The target is the DAC domain of DisA, the DNA integrity scanning protein of Acetivibrio thermocellus: DDEIIEVLRMMAPGTSLREGLDNILLARTGALIVIGDSEKVLSLVDGGFYINKDYTPAHIYELAKMDGAIILSKDLKKILYANALLVPDTSIPTAETGTRHKTADRVAKQTGEVVVSISQRRNIITIYMGSRKYILRET

The starting design is a 94-residue minibinder: RIVYIIKGGETFEEVLAGMGRLLKKRIEQLEGEIEELDEIARRHLKEAKKAYKKVDKILRSRKPKPIKELKRLLKIVAKNLREADERLRRRRAQ

In silico complex, binder last:
């Protein structure tokens, strides 16, 4: 419970992270975003760019348009990777039907990091945390 | 596994230019390995090169960079190179 509340606070309306997520949602480009670059996460990366640039809502919005995953530092100050292909263990069960959401679910289960998936056509932001899933809705 | 490491770049435009330079290097590497590429991989390489010619023209221009077009082209190059790389890895694993 406390872990979920902390995650939801970092994405609460008005936060810098939420502003970036909302911009991506409005652009309808979709996104796959991992918060944390633990060794477990990095072991799943196949391709992409390590950029290590300051996080801003504008930067994440622009980089989301390049497909693949974005990896943020745990403290949310840096965009570490963009256009990263995440290759989680496909034997990890998932109830999701879309490729992006399947990947997000599996990565969260496999690594323990928080993973955010933004639907390209639906108006929702989904948060995966371990085996838990939360949907953020507009006001 | 292939991860392109961007060094330097203060502005977003500079980061995009760095991505372009690294993708060009990967194109050149795949061209050097062309005999190991199957027909599908070679088509992906050809599409990547076609899109990269446009990237190169943008990056050499003294005019302000059309950021939206540059990103679109970089996406095409990266996608095609990823497909070519995947096919090369499969062939080498046999």
């Amino acid at each position: 419970d406390d872990e979920i509340i902390e995650v939801l606070r970092m994405m609460a309306p008005g936060t810098s992270l939420r502003e970036g997520l909302d911009n991506i949602l409005l652009a309808r480009t979709g996104a796959l975003i991992v918060i944390g670059d633990s060794e477990k996460v990095l072991s799943l990366v196949d391709g992409g760019f390590y950029i290590n640039k300051d996080y801003t809502p504008a930067h994440i919005y622009e980089l989301a348009k390049m497909d693949g995953a974005i990896i943020l530092s745990k403290d949310l100050k840096k965009i570490l990777y963009a256009n990263a292909l995440l290759v989680p263990d496909t034997s990890i069960p998932t109830a999701e039907t879309g490729t992006r959401h399947k990947t997000a679910d599996r990565v969260a289960k496999q690594t323990g990091e928080v993973v955010v998936s933004i639907s390209q056509r639906r108006n929702i932001i989904t948060i995966y945390m371990g085996s838990r899933k939360y949907i953020l809705r507009e006001t | 596994r292939i991860v392109y490491i961007i060094k330097g770049g203060e502005t977003f435009e500079e980061v995009l230019a760095g991505m372009g330079r690294l993708l060009k290097k990967r194109i050149e590497q795949l061209e050097g390995e062309i005999e190991e590429l199957d027909e599908i991989a070679r088509r992906h390489l050809k599409e990547a090169k076609k899109a990269y010619k446009k990237v190169d023209k943008i990056l050499r221009s003294r005019k302000p960079k059309p950021i939206k077009e540059l990103k679109r082209l970089l996406k095409i190059v990266a996608k095609n190179l990823r497909e070519a790389d995947e096919r090369l890895r499969r062939r080498r694993a046999q």

The site on the target includes a loop running from V45 to I51, strand residues K53 and Y81, and a helical stretch bearing H59, E62, L63, K65 and M66. Loop residues D67, N83 and L85 complete it.

All structures and binding outcomes described here are computed rather than measured. Each round makes a mutation in the binder and compares the result with the template, the best design so far. The first template is the starting design, which cannot be placed reliably on the target.

## Round 1: M19Y

Q: Is the M19Y variant predicted to be a stronger binder?

A: No, it is predicted to be a weaker one. The mutation replaces a flexible methionine in the binder's first helix with a bulkier, more rigid aromatic side chain. Neither version settles into a trustworthy position on the target, so there are no contacts to explain the difference. The starting design remains the template.

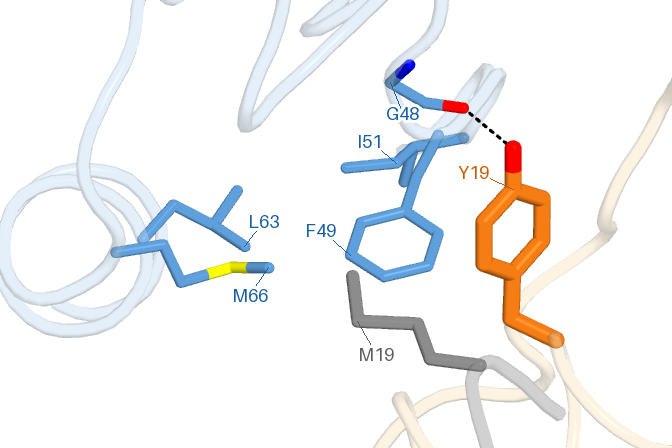
Binder mutation M19Y, with the old side chain in gray, the new one in orange, and target residues G48, F49, I51, L63 and M66 in blue. Throughout, dashed lines are the polar contacts of just the one model drawn; only those that persist from model to model count as bonds in the text.

## Round 2: R1G

Q: Should R1G be included in affinity maturation?

A: Yes; it seems to boost predicted binding greatly. With arginine at the start of its N-terminal loop, the binder has no dependable placement. With glycine it gains one, and the backbone of G1 forms a hydrogen bond to target D46.

Arginine might look like a natural partner for an aspartate, but this bond needs no side chain. Removing the bulk plausibly lets the binder's main chain approach the target loop. R1G enters the template.

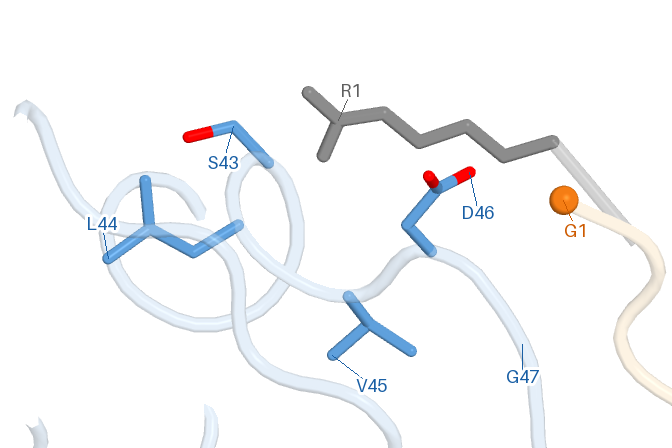
Binder mutation R1G beside target residues S43, L44, V45, D46 and G47.

## Round 3: R82Q

Q: Does R82Q disrupt the binder's modelled association with the target?

A: Yes, association is predicted to suffer. R82, in the binder's third helix, hydrogen-bonds to the backbone and side chain of target N83 and rests against L85. Glutamine gives up these contacts and only grazes target D46, G47 and G48. Binder V15 also loses its contact with target K53.

Glutamine can form hydrogen bonds, but it probably lacks the reach and the broad guanidinium group that suit arginine to this spot. The template keeps R82.

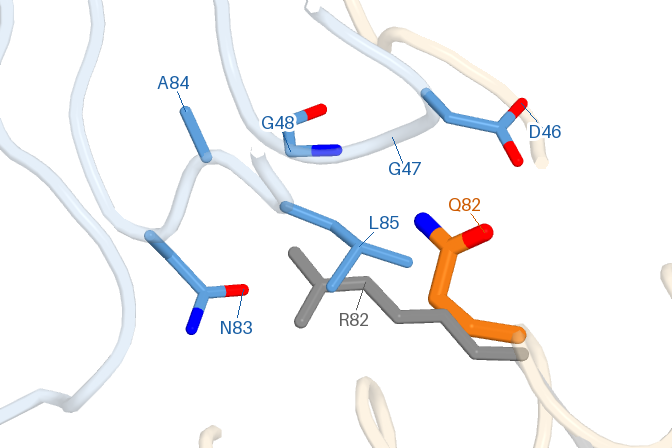
Binder mutation R82Q with target residues D46 to G48 and N83 to L85.

## Round 4: G9A

Q: What is the verdict on G9A: a help, a hindrance, or neither for predicted binding?

A: A help. G9, in the loop before the binder's first helix, makes a backbone hydrogen bond to target K53, whereas A9 only brushes that residue. Binder G8 loses its backbone bond to K53 as well, and binder E10 gains one.

The hydrogen bonding thus shifts along the loop. Alanine restricts the backbone more than glycine does and may steady a useful loop shape, though the contacts alone do not establish this. G9A joins R1G in the template.

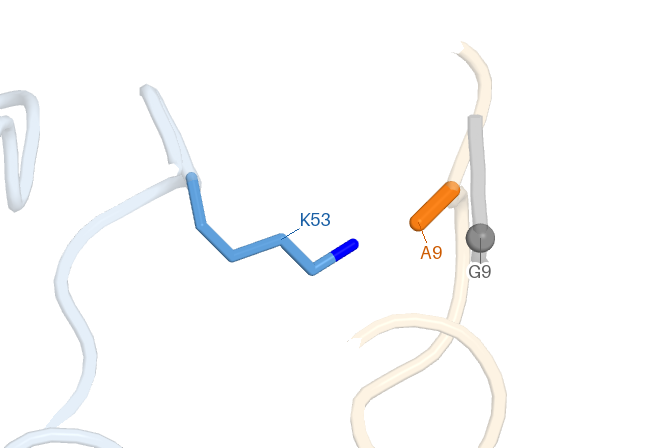
Binder mutation G9A next to target K53.

## Round 5: G1H

Q: Is the G1H variant predicted to strengthen or weaken binding to the target?

A: It is predicted to weaken it. At the binder's N-terminus, histidine keeps glycine's backbone hydrogen bond to target D46. It adds hydrogen bonds to the backbone and side chain of D46, and lies against target D46 and L85.

These richer contacts do not explain the poorer result. Since both histidine and arginine fare worse than glycine, a large side chain here may carry a cost in crowding or lost hydration. G1 stays in the template.

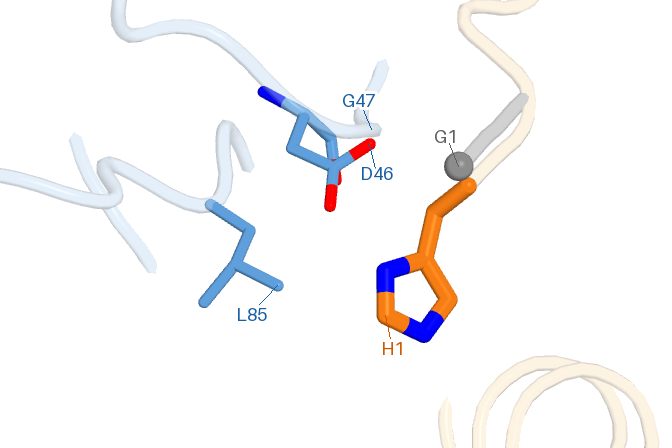
Binder mutation G1H with target residues D46, G47 and L85.

## Round 6: I2G

Q: How would I2G change the binder's engagement with the target?

A: It weakens the computed engagement. I2, in the binder's N-terminal loop, shares a main-chain hydrogen bond with target G48, while G2 merely skims target D46 to G48. The bonds from binder G1 to target D46 and from binder R82 to target N83 also disappear. New contacts do not make up for this: binder V3 settles against target F49 and Y50, and binder A9 gains a backbone bond to target K53.

Even a backbone contact can depend on the side chain. Branched isoleucine favors an extended chain, and glycine probably leaves the segment too loose to stay aligned. The template retains I2.

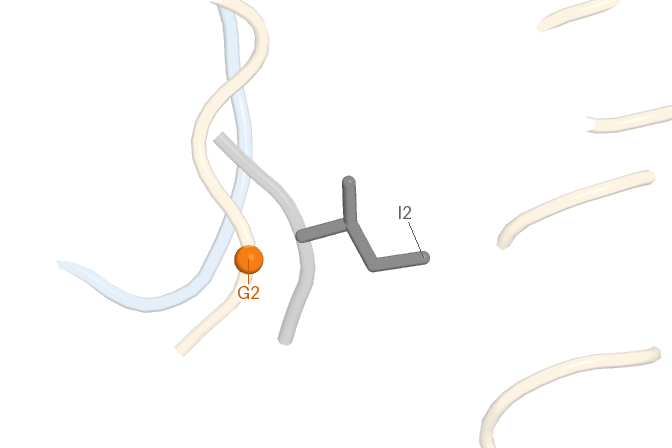
Close-up of binder mutation I2G, with no target residue near enough to be drawn.

## Round 7: R82S

Q: Is the R82S variant expected to bind more strongly?

A: No, it is expected to bind far more weakly. In the template, R82 reaches from the third helix to hydrogen-bond with target N83 and lean on L85. With the much shorter serine, the binder can no longer be positioned with any certainty.

Together with the glutamine result, this suggests that arginine anchors this end of the helix to the target. The template is unchanged.

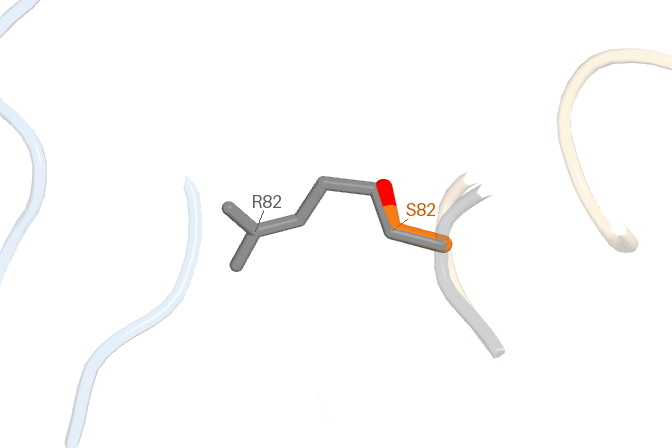
Binder mutation R82S, with the old binder overlaid on the new pose and no target residue within drawing range.

## Round 8: K71I

Q: Does K71I belong in an affinity-maturation step?

A: Yes; it appears to raise predicted binding by a large margin. K71, in the binder's third helix, lies against target E62 and forms a salt bridge with it, but also sits close to the like charge of target K65. Isoleucine keeps the packing against E62 without either charge interaction, and binder I67 now meets E62 too.

A likely reading is that relief from repulsion and a snugger nonpolar fit outweigh the lost salt bridge. Even glutamate has a carbon stem that a hydrophobic side chain can cover. The template now carries R1G, G9A and K71I.

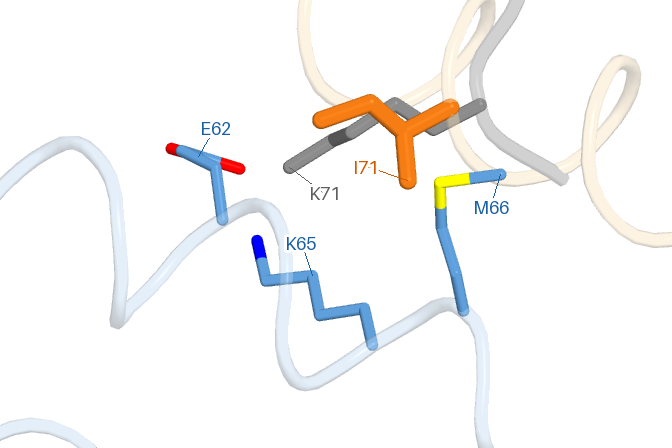
Binder mutation K71I with target residues E62, K65 and M66.

## Round 9: I67G

Q: Does I67G disrupt the predicted association with the target?

A: No, predicted association is essentially unaffected. I67, in the binder's third helix, rests on target E62, and glycine makes no lasting contact in its place. That packing therefore looks dispensable, which suggests it is not the main source of the gain from K71I. With no advantage to the mutation, the template keeps I67.

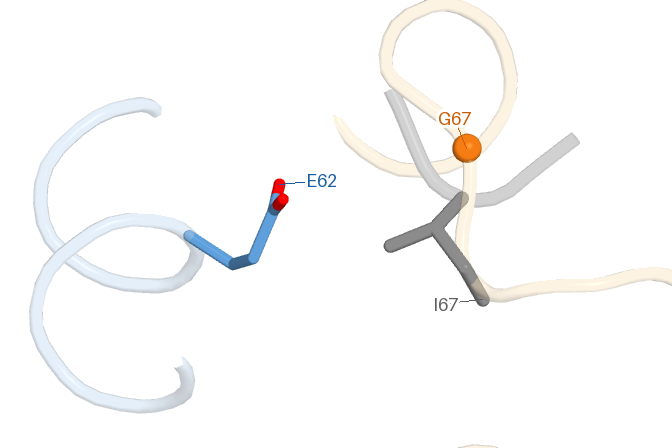
Binder mutation I67G near target E62.

## Round 10: E10T

Q: Is E10T a help, a hindrance, or neither for modelled binding?

A: Neither, really. Binder loop residue E10 hydrogen-bonds through its backbone to target K53, while threonine makes only glancing contact with it. Neither that particular bond nor the negative charge seems essential, so the bond alone is unlikely to account for the benefit of G9A. E10 remains in the template.

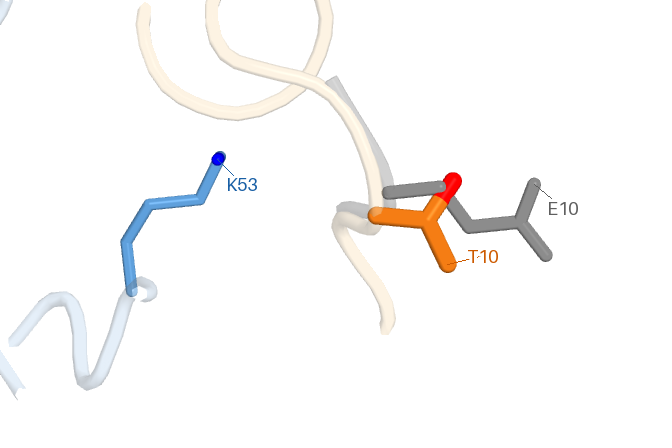
Binder mutation E10T alongside target K53.

## Round 11: V77I

Q: Is V77I predicted to strengthen or weaken binding?

A: Neither; predicted binding stays about the same. Position 77 lies in the binder's third helix, and neither valine nor the slightly larger isoleucine holds a persistent contact with the target. Elsewhere, binder A9 gains a backbone hydrogen bond to target K53 and binder I71 meets target K65, without a clear benefit. The mutation is not carried forward.

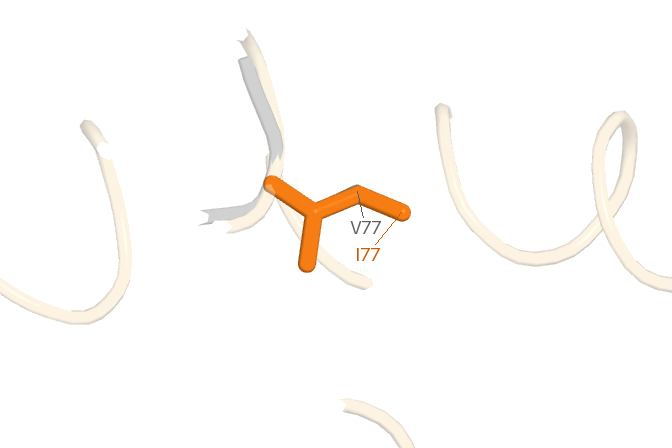
Close-up of binder mutation V77I, with no target residue close enough to appear.

## Round 12: F12L

Q: What would F12L do to the binder's engagement with the target?

A: It leaves the computed engagement about the same. F12, in the binder's first helix, nestles against target H59, E62 and L63, and leucine covers the same residues. Binder I71 gains contact with target K65, while binder V15 loses contact with target K53.

This patch appears to accept a sizeable hydrophobic side chain whether or not it is aromatic. The template retains F12.

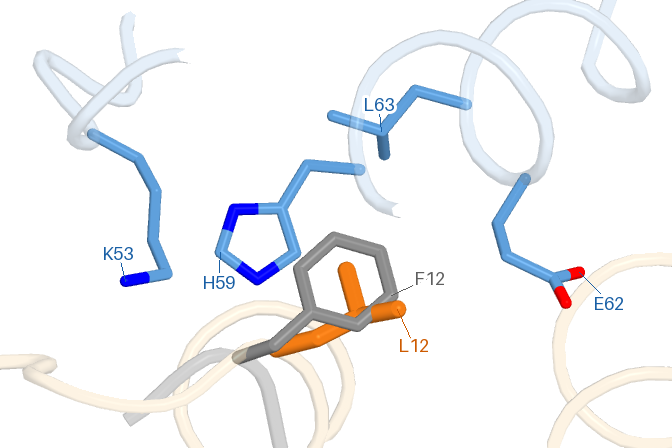
Binder mutation F12L with target residues K53, H59, E62 and L63.

## Round 13: A9R

Q: Is the A9R variant a stronger binder in the predictions?

A: No, it is a weaker predicted binder. A9 makes only light contact with target K53, and arginine at this loop position forms a backbone hydrogen bond to it.

Glycine makes that bond too, and both rank below alanine, so the bond is a poor guide to the outcome. Arginine's bulk, or its positive charge in the neighborhood of K53, may be the drawback, although the contacts show no direct repulsion. The template keeps A9.

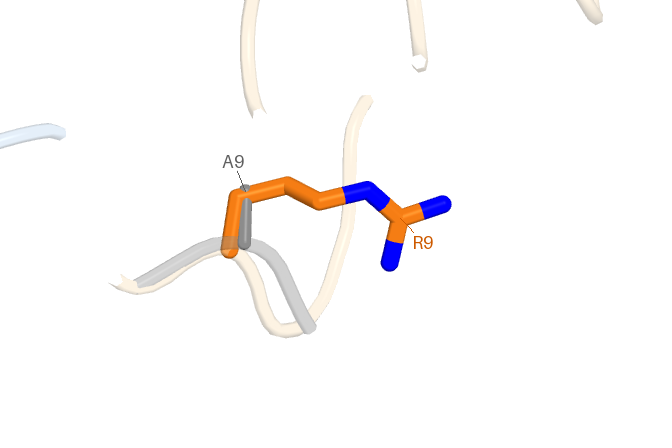
Close-up of binder mutation A9R, with no target residue near enough to be shown.

## Round 14: L74M

Q: Should L74M go forward into affinity maturation?

A: It is optional; predicted binding seems unaffected. Leucine and methionine at this position in the binder's third helix both just brush target M66. Binder I71 shifts its packing from target E62 to K65, and binder A9 gains a backbone hydrogen bond to target K53. Exchanging similar nonpolar residues at so light a contact apparently matters little, and the template keeps L74.

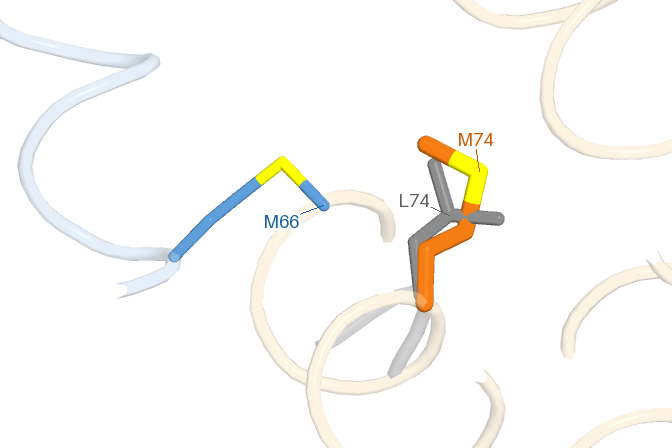
Binder mutation L74M next to target M66.

## The best design and what the target wants

The best design carries R1G, G9A and K71I, ranks far above the start and has a confidently predicted interface: GIVYIIKGAETFEEVLAGMGRLLKKRIEQLEGEIEELDEIARRHLKEAKKAYKKVDKILRSRKPKPIKELIRLLKIVAKNLREADERLRRRRAQ

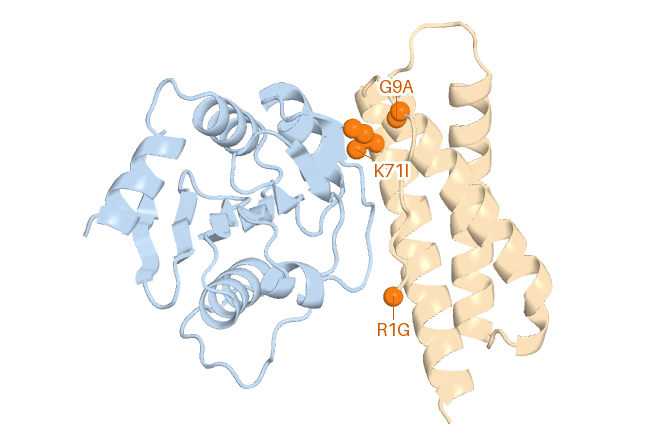
The whole final complex, with the target in pale blue, the binder in pale orange, and the changes R1G, G9A and K71I as orange spheres.

The predictions favor a binder whose N-terminal segment runs along the target loop, held by backbone hydrogen bonds from G1 to target D46, I2 to G48, Y4 to G48 and Y50, and I6 to Y50. Nonpolar packing surrounds this pairing. Binder Y4, M19, L23 and A78 gather around target F49, binder I6 and V15 cover target I51, and binder V3 and I5 meet target Y81 and Y50, respectively. Binder K75 adds a salt bridge to target D67. Most of these positions are never varied, so their importance is inferred from the modelled structure.

Among the residues tried, the predictions favor glycine at binder position 1, isoleucine at 2 and alanine at 9. They accept either phenylalanine or leucine at 12, prefer nonpolar isoleucine at 71 against target E62, and call for arginine at 82 to reach target N83 and L85. The mutations tried at 10, 67, 74 and 77 make little difference.

The predictions argue against large side chains at binder positions 1 and 9, glycine at 2 or 9, a positive charge at 71 beside target K65, and shorter polar residues at 82. Tyrosine at 19 is also disfavored, though it is tested only in a design with no reliable placement on the target.